# Tuning a nanobody against a bacterial DUF2185 protein

The starting design is a 120-residue nanobody (VHH) that sits against a bacterial DUF2185 domain-containing protein, using all three CDR loops and part of its framework. Structures and outcomes alike come from computer prediction, not from an assay.

Target: MGRRVRAGDRSILDVLLGMDKQFKLGPDDLRPLATGRGGCVATDGIVVDGRLVGVMIREATNRPNDSGWMFEGAGESPEEVTDRSRWGVYDVNTIANYDPAIIEHLDAPPGTVCLRDPSGIIRLPEGAARAFLSRE

Starting nanobody: QVQLQESGGGLVQPGGSLRLSCAASGSSFLIIGFGWYRQAPGKQREQVATISVVGAANYADSVKGRFTISRDNAKNTVYLQMNSLKPEDTAVYYCNAFITESGLRLEDSWGQGTQVTVSS

Here is the predicted structure of the unmutated complex.
């Protein structure tokens, strides 16, 4: 059983910046499913609310400790995903513990877009991924 | 180290249209989202529209149905199409990019602003 870090005498600045989040999985809950892949960004829909990954996008990076992956939780509203306080930086392995279905996609090249539908996480064909990333 | 450059502001008559653009340049950054904000004299800066990396958009109530935010991720550029402009839309409009560098921290970057004036 994992532990939760509880808020206590936390500063109002930490709360305003979203730095005092209550994660669904604590450090003792994490298994080595996708270690050594560097950092990523993800929404609170995943790490606080416990949703599966709904969208995952990889962009090019020139640093080995940055995977280039960005993750949004399934079913998040436009208001949720545009709220900056609901984003954080994580190890890719952390997100894999919330949704192991991402693991088979983690070696995909920059420019990859994957979306969740009822059948699981679907990797878009290259042309559709380009169109998705260039929406006007 | 991200630099944002707004363009497309100007003077327009009520009922007119303008299209703002903002291009992000620099090195070693990923953009998670863009936003347009505005500030009229004597008022606080307010959110006008924001858009996520996946194209999900959110609008202030005062501009819904008249303004459209869009982005081109390949060009690191965000746009604001402003239609049916009113005198109350007069403000300096600021581009914002919500970024990460090296996947280690999240930061806001701001443009210098572009003036939009709606007057007869």
């Amino acid at each position: 059983m994992g532990r939760r870090v509880r808020a206590g005498d936390r500063s109002i600045l930490d709360v305003l910046l979203g730095m005092d989040k209550q994660f669904k999985l604590g450090p003792d809950d994490l298994r080595p499913l996708a270690t050594g892949r560097g950092g990523c960004v993800a929404t609170d829909g995943i790490v606080v609310d416990g949703r599966l990954v709904g969208v995952m996008i990889r962009e090019a990076t020139n640093r080995p400790n940055d995977s280039g992956w960005m993750f949004e939780g399934a079913g998040e509203s436009p208001e949720e995903v545009t709220d900056r306080s609901r984003w954080g930086v994580y190890d890719v392995n952390t997100i894999a513990n919330y949704d192991p279905a991402i693991i088979e996609h983690l070696d995909a090249p920059p420019g990859t877009v994957c979306l969740r539908d009822p059948s699981g996480i679907i990797r878009l064909p290259e042309g559709a991924a380009r169109a998705f990333l260039s929406r006007e | 180290q991200v630099q944002l450059q707004e363009s497309g502001g100007g003077l327009v008559q009520p009922g007119g249209s303008l299209r703002l653009s903002c291009a992000a340049s620099g090195s070693s950054f990923l953009i998670i989202g863009f936003g347009w904000y505005r500030q009229a004299p004597g008022k606080q800066r307010e959110q006008v529209a924001t858009i996520s990396v996946v194209g999900a958009a959110n609008y202030a109530d005062s501009v819904k149905g008249r303004f459209t935010i869009s982005r081109d991720n390949a060009k690191n550029t965000v746009y604001l199409q402003m239609n049916s402009l009113k005198p109350e839309d007069t403000a300096v409009y600021y581009c914002n990019a919500f970024i990460t560098e090296s996947g280690l921290r999240l930061e806001d970057s701001w443009g210098q602003g572009t003036q939009v004036t709606v007057s007869s």

Numbering is sequential along each chain and follows no antibody scheme. CDR1 lies against target V41, N62, G68 and W87. CDR2 covers strand residues V55, I57, M70 and E72 and the helix bearing P78, V81 and T82. CDR3 runs from R63 across to R84, W87 and V89, while the framework meets the target's C-terminal end.

Each variant is built on, and compared with, the baseline: the best design so far.

## 1. I31D/S52L

Binder I31, in CDR1, only grazes target M70. S52, in CDR2, hydrogen-bonds to target E72 and rests on V81. The binder bearing I31D/S52L is predicted to stick to the target far worse than the baseline.

No reliable pose emerges, so the new contacts are unknown. A charge near a methionine and the loss of the serine hydroxyl are both plausible costs, but they cannot be separated. Neither mutation is kept.

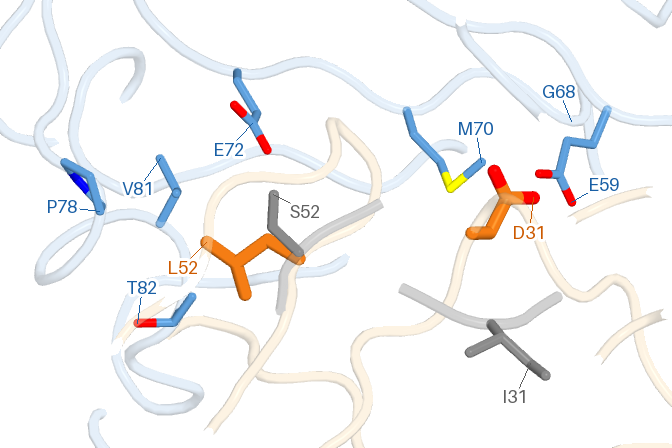
I31D/S52L laid onto the baseline pose near target M70, E72 and V81, with old side chains gray, new ones orange and target residues blue. Here and below, any dashes link polar atoms that lie close in one sampled model; the text goes by what most predictions agree on, which may be fewer bonds.

## 2. S52T/L104I

S52, the partner of target E72 and V81, changes along with CDR3's L104, which brushes target V89. In the presence of S52T/L104I, predicted binding is diminished.

T52 lies against target P78 and V81 but makes no bond to E72, despite its hydroxyl. I104 reaches R63, D66 and V89. The pose shifts, and binder L30, I32 and V54 each lose a contact. Either branched side chain may fit awkwardly, and the baseline stands.

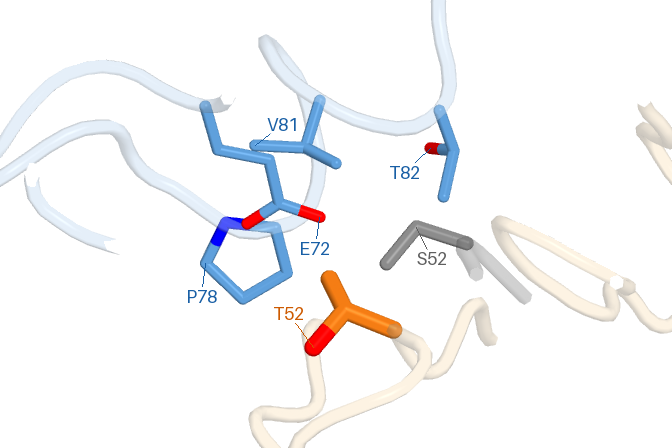
S52T with target E72, P78, V81 and T82.

## 3. F98P

CDR3's F98 lies against target R84 and W87. Modelled in complex with the target, the F98P variant is a far weaker binder.

P98 touches target T82 and R84 but misses W87. The binder moves, gaining contacts through N58 and N73 while losing two CDR1 contacts and the bond from S52 to target E72. Proline removes an aromatic ring and constrains the backbone, and both probably matter. F98 stays.

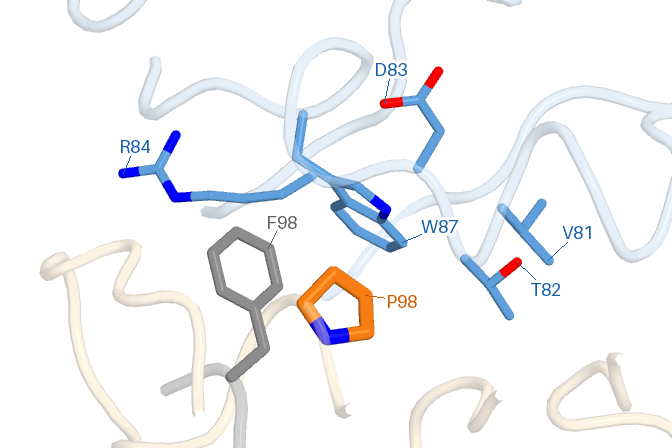
F98P with target T82, R84 and W87.

## 4. R105Y

R105, in CDR3, has only glancing contact with target V89. With R105Y, predicted binding is on par with the baseline.

Tyrosine makes the same marginal contact. This side chain seems too peripheral for its charge or ring to matter, and the mutation is not carried forward.

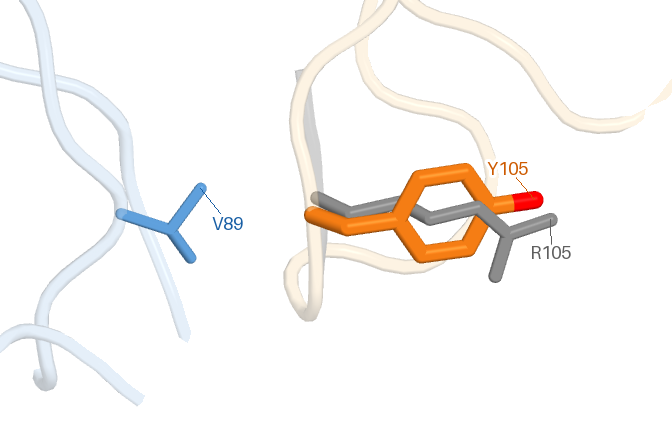
R105Y beside target V89.

## 5. L30M

CDR1's L30 rests on target G68. Swapping in L30M is expected to leave the binder about as strong as before.

M30 keeps that contact and adds target M70. One flexible hydrophobic side chain apparently serves as well as the other, so the baseline is unchanged.

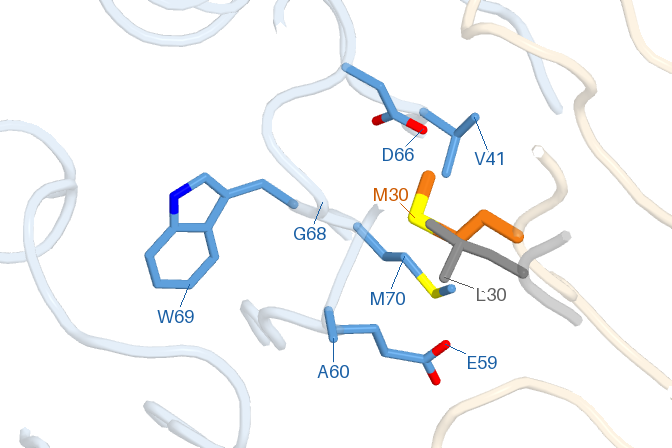
L30M with target E59, G68 and M70.

## 6. S28T/G33I

In CDR1, S28 hydrogen-bonds to target N62, while G33 has no consistent contact. The predicted effect of S28T/G33I is an increase in binding.

T28 trades its hydrogen bond for packing against target A60 and T61. I33 reaches T82 and R84, plausibly filling space that glycine left empty. Binder T50 gains a hydrogen bond to target T82, while V54 and N58 each lose a contact. The credit belongs to the pair, which becomes the baseline.

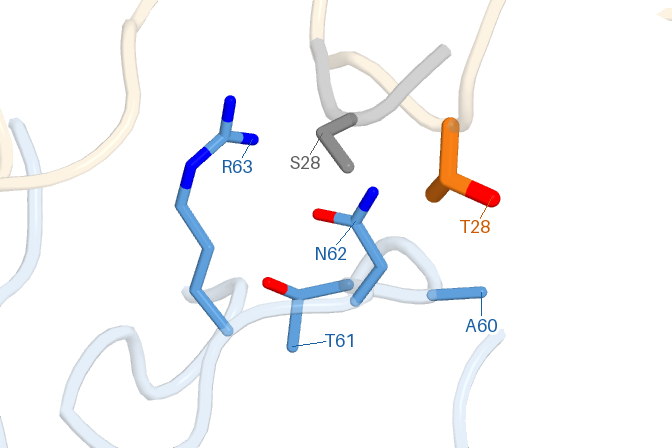
S28T with target A60, T61 and N62.

## 7. T28G/L30F

In this baseline, T28 sits on target A60 and T61, and L30 on E59 and M70. The binder bearing T28G/L30F is predicted to hold the target more tightly.

G28 makes no steady contact, whereas F30 keeps target E59 and M70 and adds I57. The ring may cover this partly hydrophobic surface better, and glycine may let the loop adjust, though neither is tested alone. Both enter the baseline.

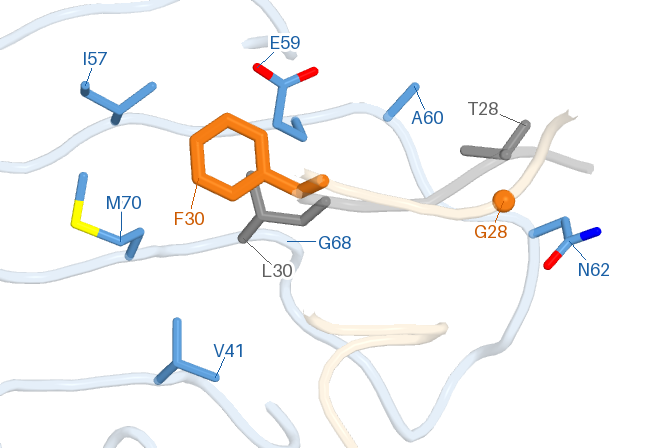
T28G/L30F with target I57, E59, A60 and M70.

## 8. S52L/G103N

S52 now simply rests on target V81, and CDR3's G103 makes a backbone hydrogen bond to target D66. With S52L/G103N present, binding appears diminished in the model.

L52 touches target V81 and W87, while N103 loses the D66 bond and only skims R63. Binder V54 gains target I57 but loses its backbone bond to R135, and V53 loses I57. Leucine may be displacing CDR2, although the CDR3 change could contribute. Both are dropped.

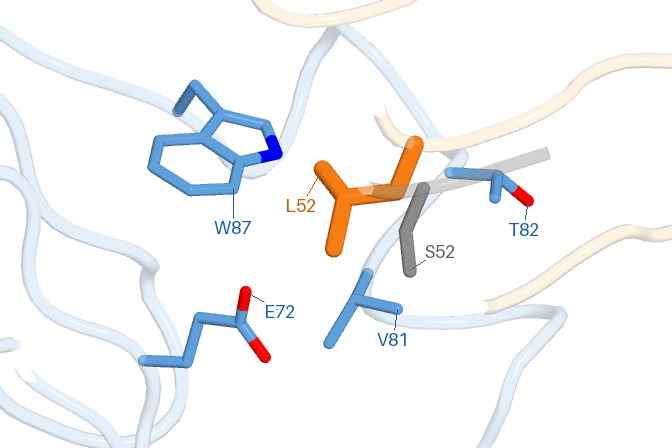
S52L with target E72, V81 and W87.

## 9. S52Y/L106P

S52 contacts target V81, and CDR3's L106 spreads across target V41, W87, G88 and V89. The modelled S52Y/L106P variant is a much weaker binder.

Y52 touches target M70, E72, V81 and W87 and hydrogen-bonds to E72, but P106 retains only V41. Binder T50 loses its bond to target T82, and V53 its contact with I57. Stripping CDR3's hydrophobic packing, crowding CDR2, or both could explain the drop. The baseline stands.

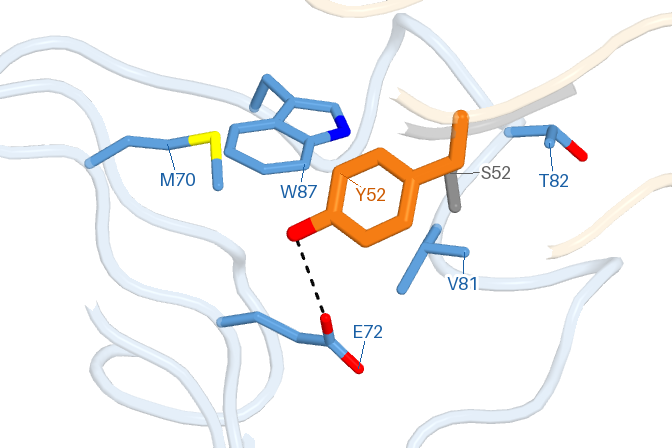
S52Y with target M70, E72, V81 and W87.

## 10. I51L

CDR2's I51 hardly meets target T82. With I51L, the prediction is a poorer binder than the baseline.

L51 is equally marginal, but neighbouring S52 loses its contact with target V81. The effect is probably indirect, with isoleucine's shape helping to position CDR2. I51 is retained.

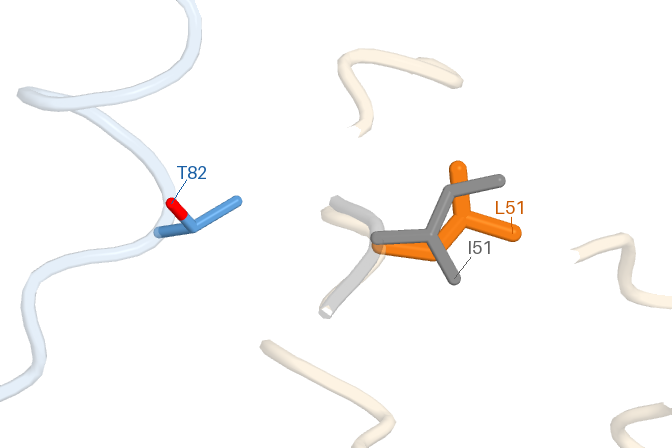
I51L beside target T82.

## 11. I32Y/S52N

CDR1's I32 leans on target W87, and S52 on target V81. Swapping in I32Y/S52N is expected to give an equally good binder.

Y32 adds target V41 and M70, and N52 hydrogen-bonds to E72 while keeping V81. Binder I33 gains target W87, but F30 loses M70. The added contacts bring no net benefit, and the mutations could be offsetting each other. Neither is adopted.

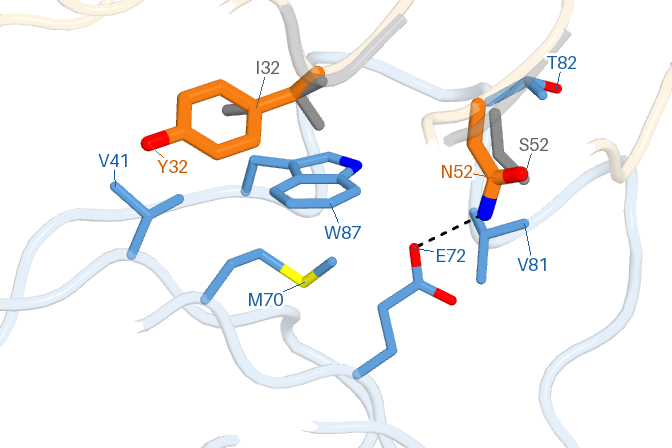
I32Y/S52N with target V41, M70, E72, V81 and W87.

## 12. G103A

G103 bonds through its backbone to target D66. For G103A, the computed change in binding is negligible.

A103 loses that bond and barely reaches target R63, and binder S102 loses its own R63 contact. These loop contacts therefore seem dispensable. That points toward S52L as the problem in variant 8, although asparagine need not behave like alanine. The baseline keeps G103.

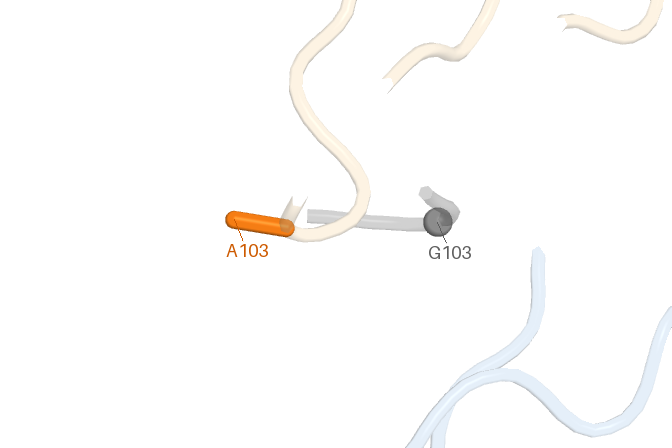
G103A, with the old binder laid onto the new pose and no target residue close enough to draw.

## 13. V54K/A56I

In CDR2, V54 lies against target V55 and F132 and makes a backbone hydrogen bond to R135. A56 rests on target P78. The binder bearing V54K/A56I is predicted to stick far less well.

The contacts do not explain this. K54 keeps valine's partners and adds a salt bridge to target E72, I56 adds V81, and binder S102 gains a bond to R63. Burying a charge or enlarging two nearby side chains may be costly. Both mutations are discarded.

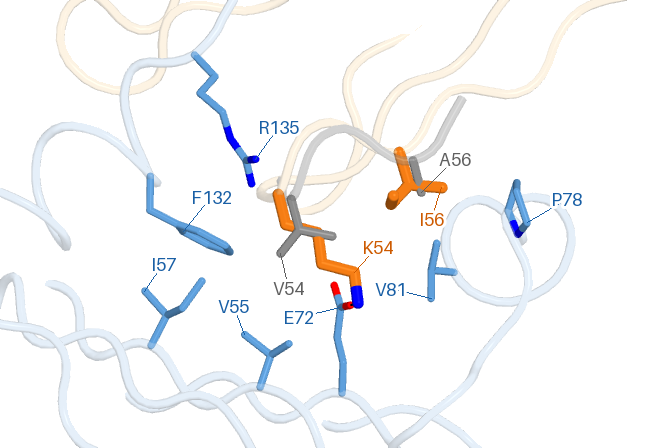
V54K/A56I with target V55, E72, P78, V81 and F132.

## 14. N58K

N58, in CDR2, lies against target E79. In the presence of N58K, predicted binding is essentially unaffected.

K58 touches the same glutamate without forming a salt bridge. An opposite charge nearby seems insufficient to help, and N58 stays.

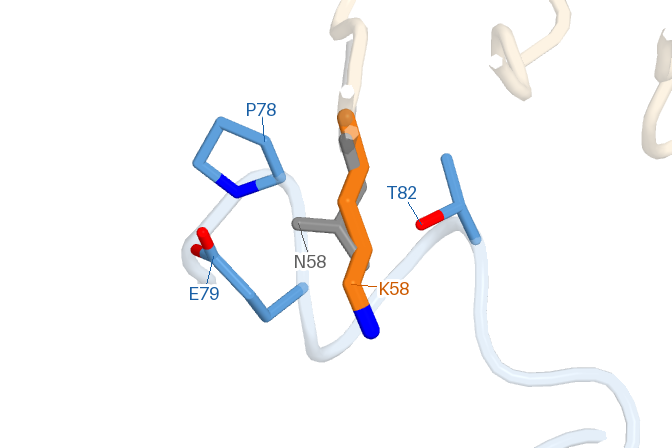
N58K with target P78, E79 and T82.

## 15. V54S

V54, which contacts target V55, F132 and R135, now changes alone. Modelled with the target, the V54S variant is a stronger binder.

S54 keeps those contacts and hydrogen-bonds to target E72 through both side chain and backbone. Binder S52 regains its own E72 bond. F30 trades target M70 for A60 and T61, and N73 loses one hydrogen bond to L133. A small hydroxyl probably satisfies the glutamate without the bulk that lysine brought in variant 13. V54S is kept.

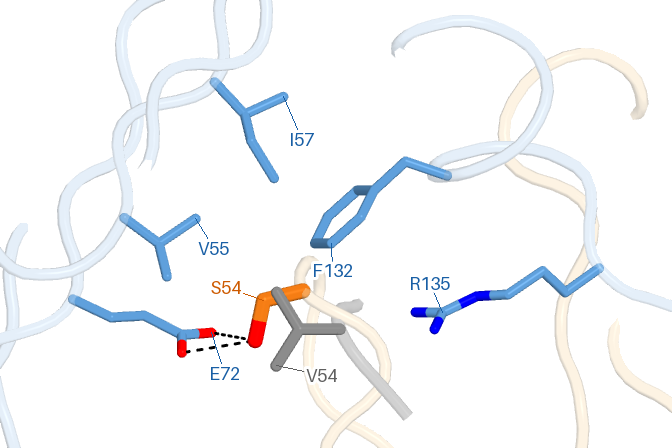
V54S with target V55, E72, F132 and R135.

## The resulting design

The best design overall is variant 15, which differs from the start by S28G/L30F/G33I/V54S. It has a confidently modelled interface and is predicted to bind far better than the starting nanobody.

Final nanobody: QVQLQESGGGLVQPGGSLRLSCAASGSGFFIIIFGWYRQAPGKQREQVATISVSGAANYADSVKGRFTISRDNAKNTVYLQMNSLKPEDTAVYYCNAFITESGLRLEDSWGQGTQVTVSS

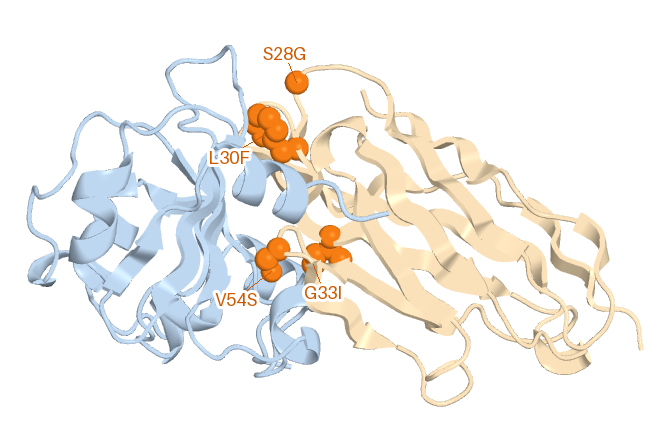
The final complex, with the target pale blue, the binder pale orange and side chains that differ from the start as orange spheres.

## What this target wants from a binder

Around target E72, the predictions favor small polar side chains: serines at binder positions 52 and 54, flanking V53 on target I57 and M70. Only the benefit of S54 is isolated. Every variant with leucine, threonine or tyrosine at 52 fares worse and the one with asparagine breaks even, always alongside a second mutation.

Elsewhere they favor hydrophobic coverage. F30 lies over target E59 to T61, I33 against T82 and R84, F98 on R84 and W87, and L106 on G88 and V89. F30 and I33 each arrive with a change at 28, so their individual worth is uncertain. Binder D108 pairs with target R84 and the framework contacts target L133 to E136, though neither interaction is probed directly.

The predictions argue against proline at 98, leucine at 51 and the paired changes V54K/A56I and S52Y/L106P. The single substitutions tried at 58, 103 and 105 make little difference. Extra contacts, even a salt bridge, do not by themselves improve predicted binding.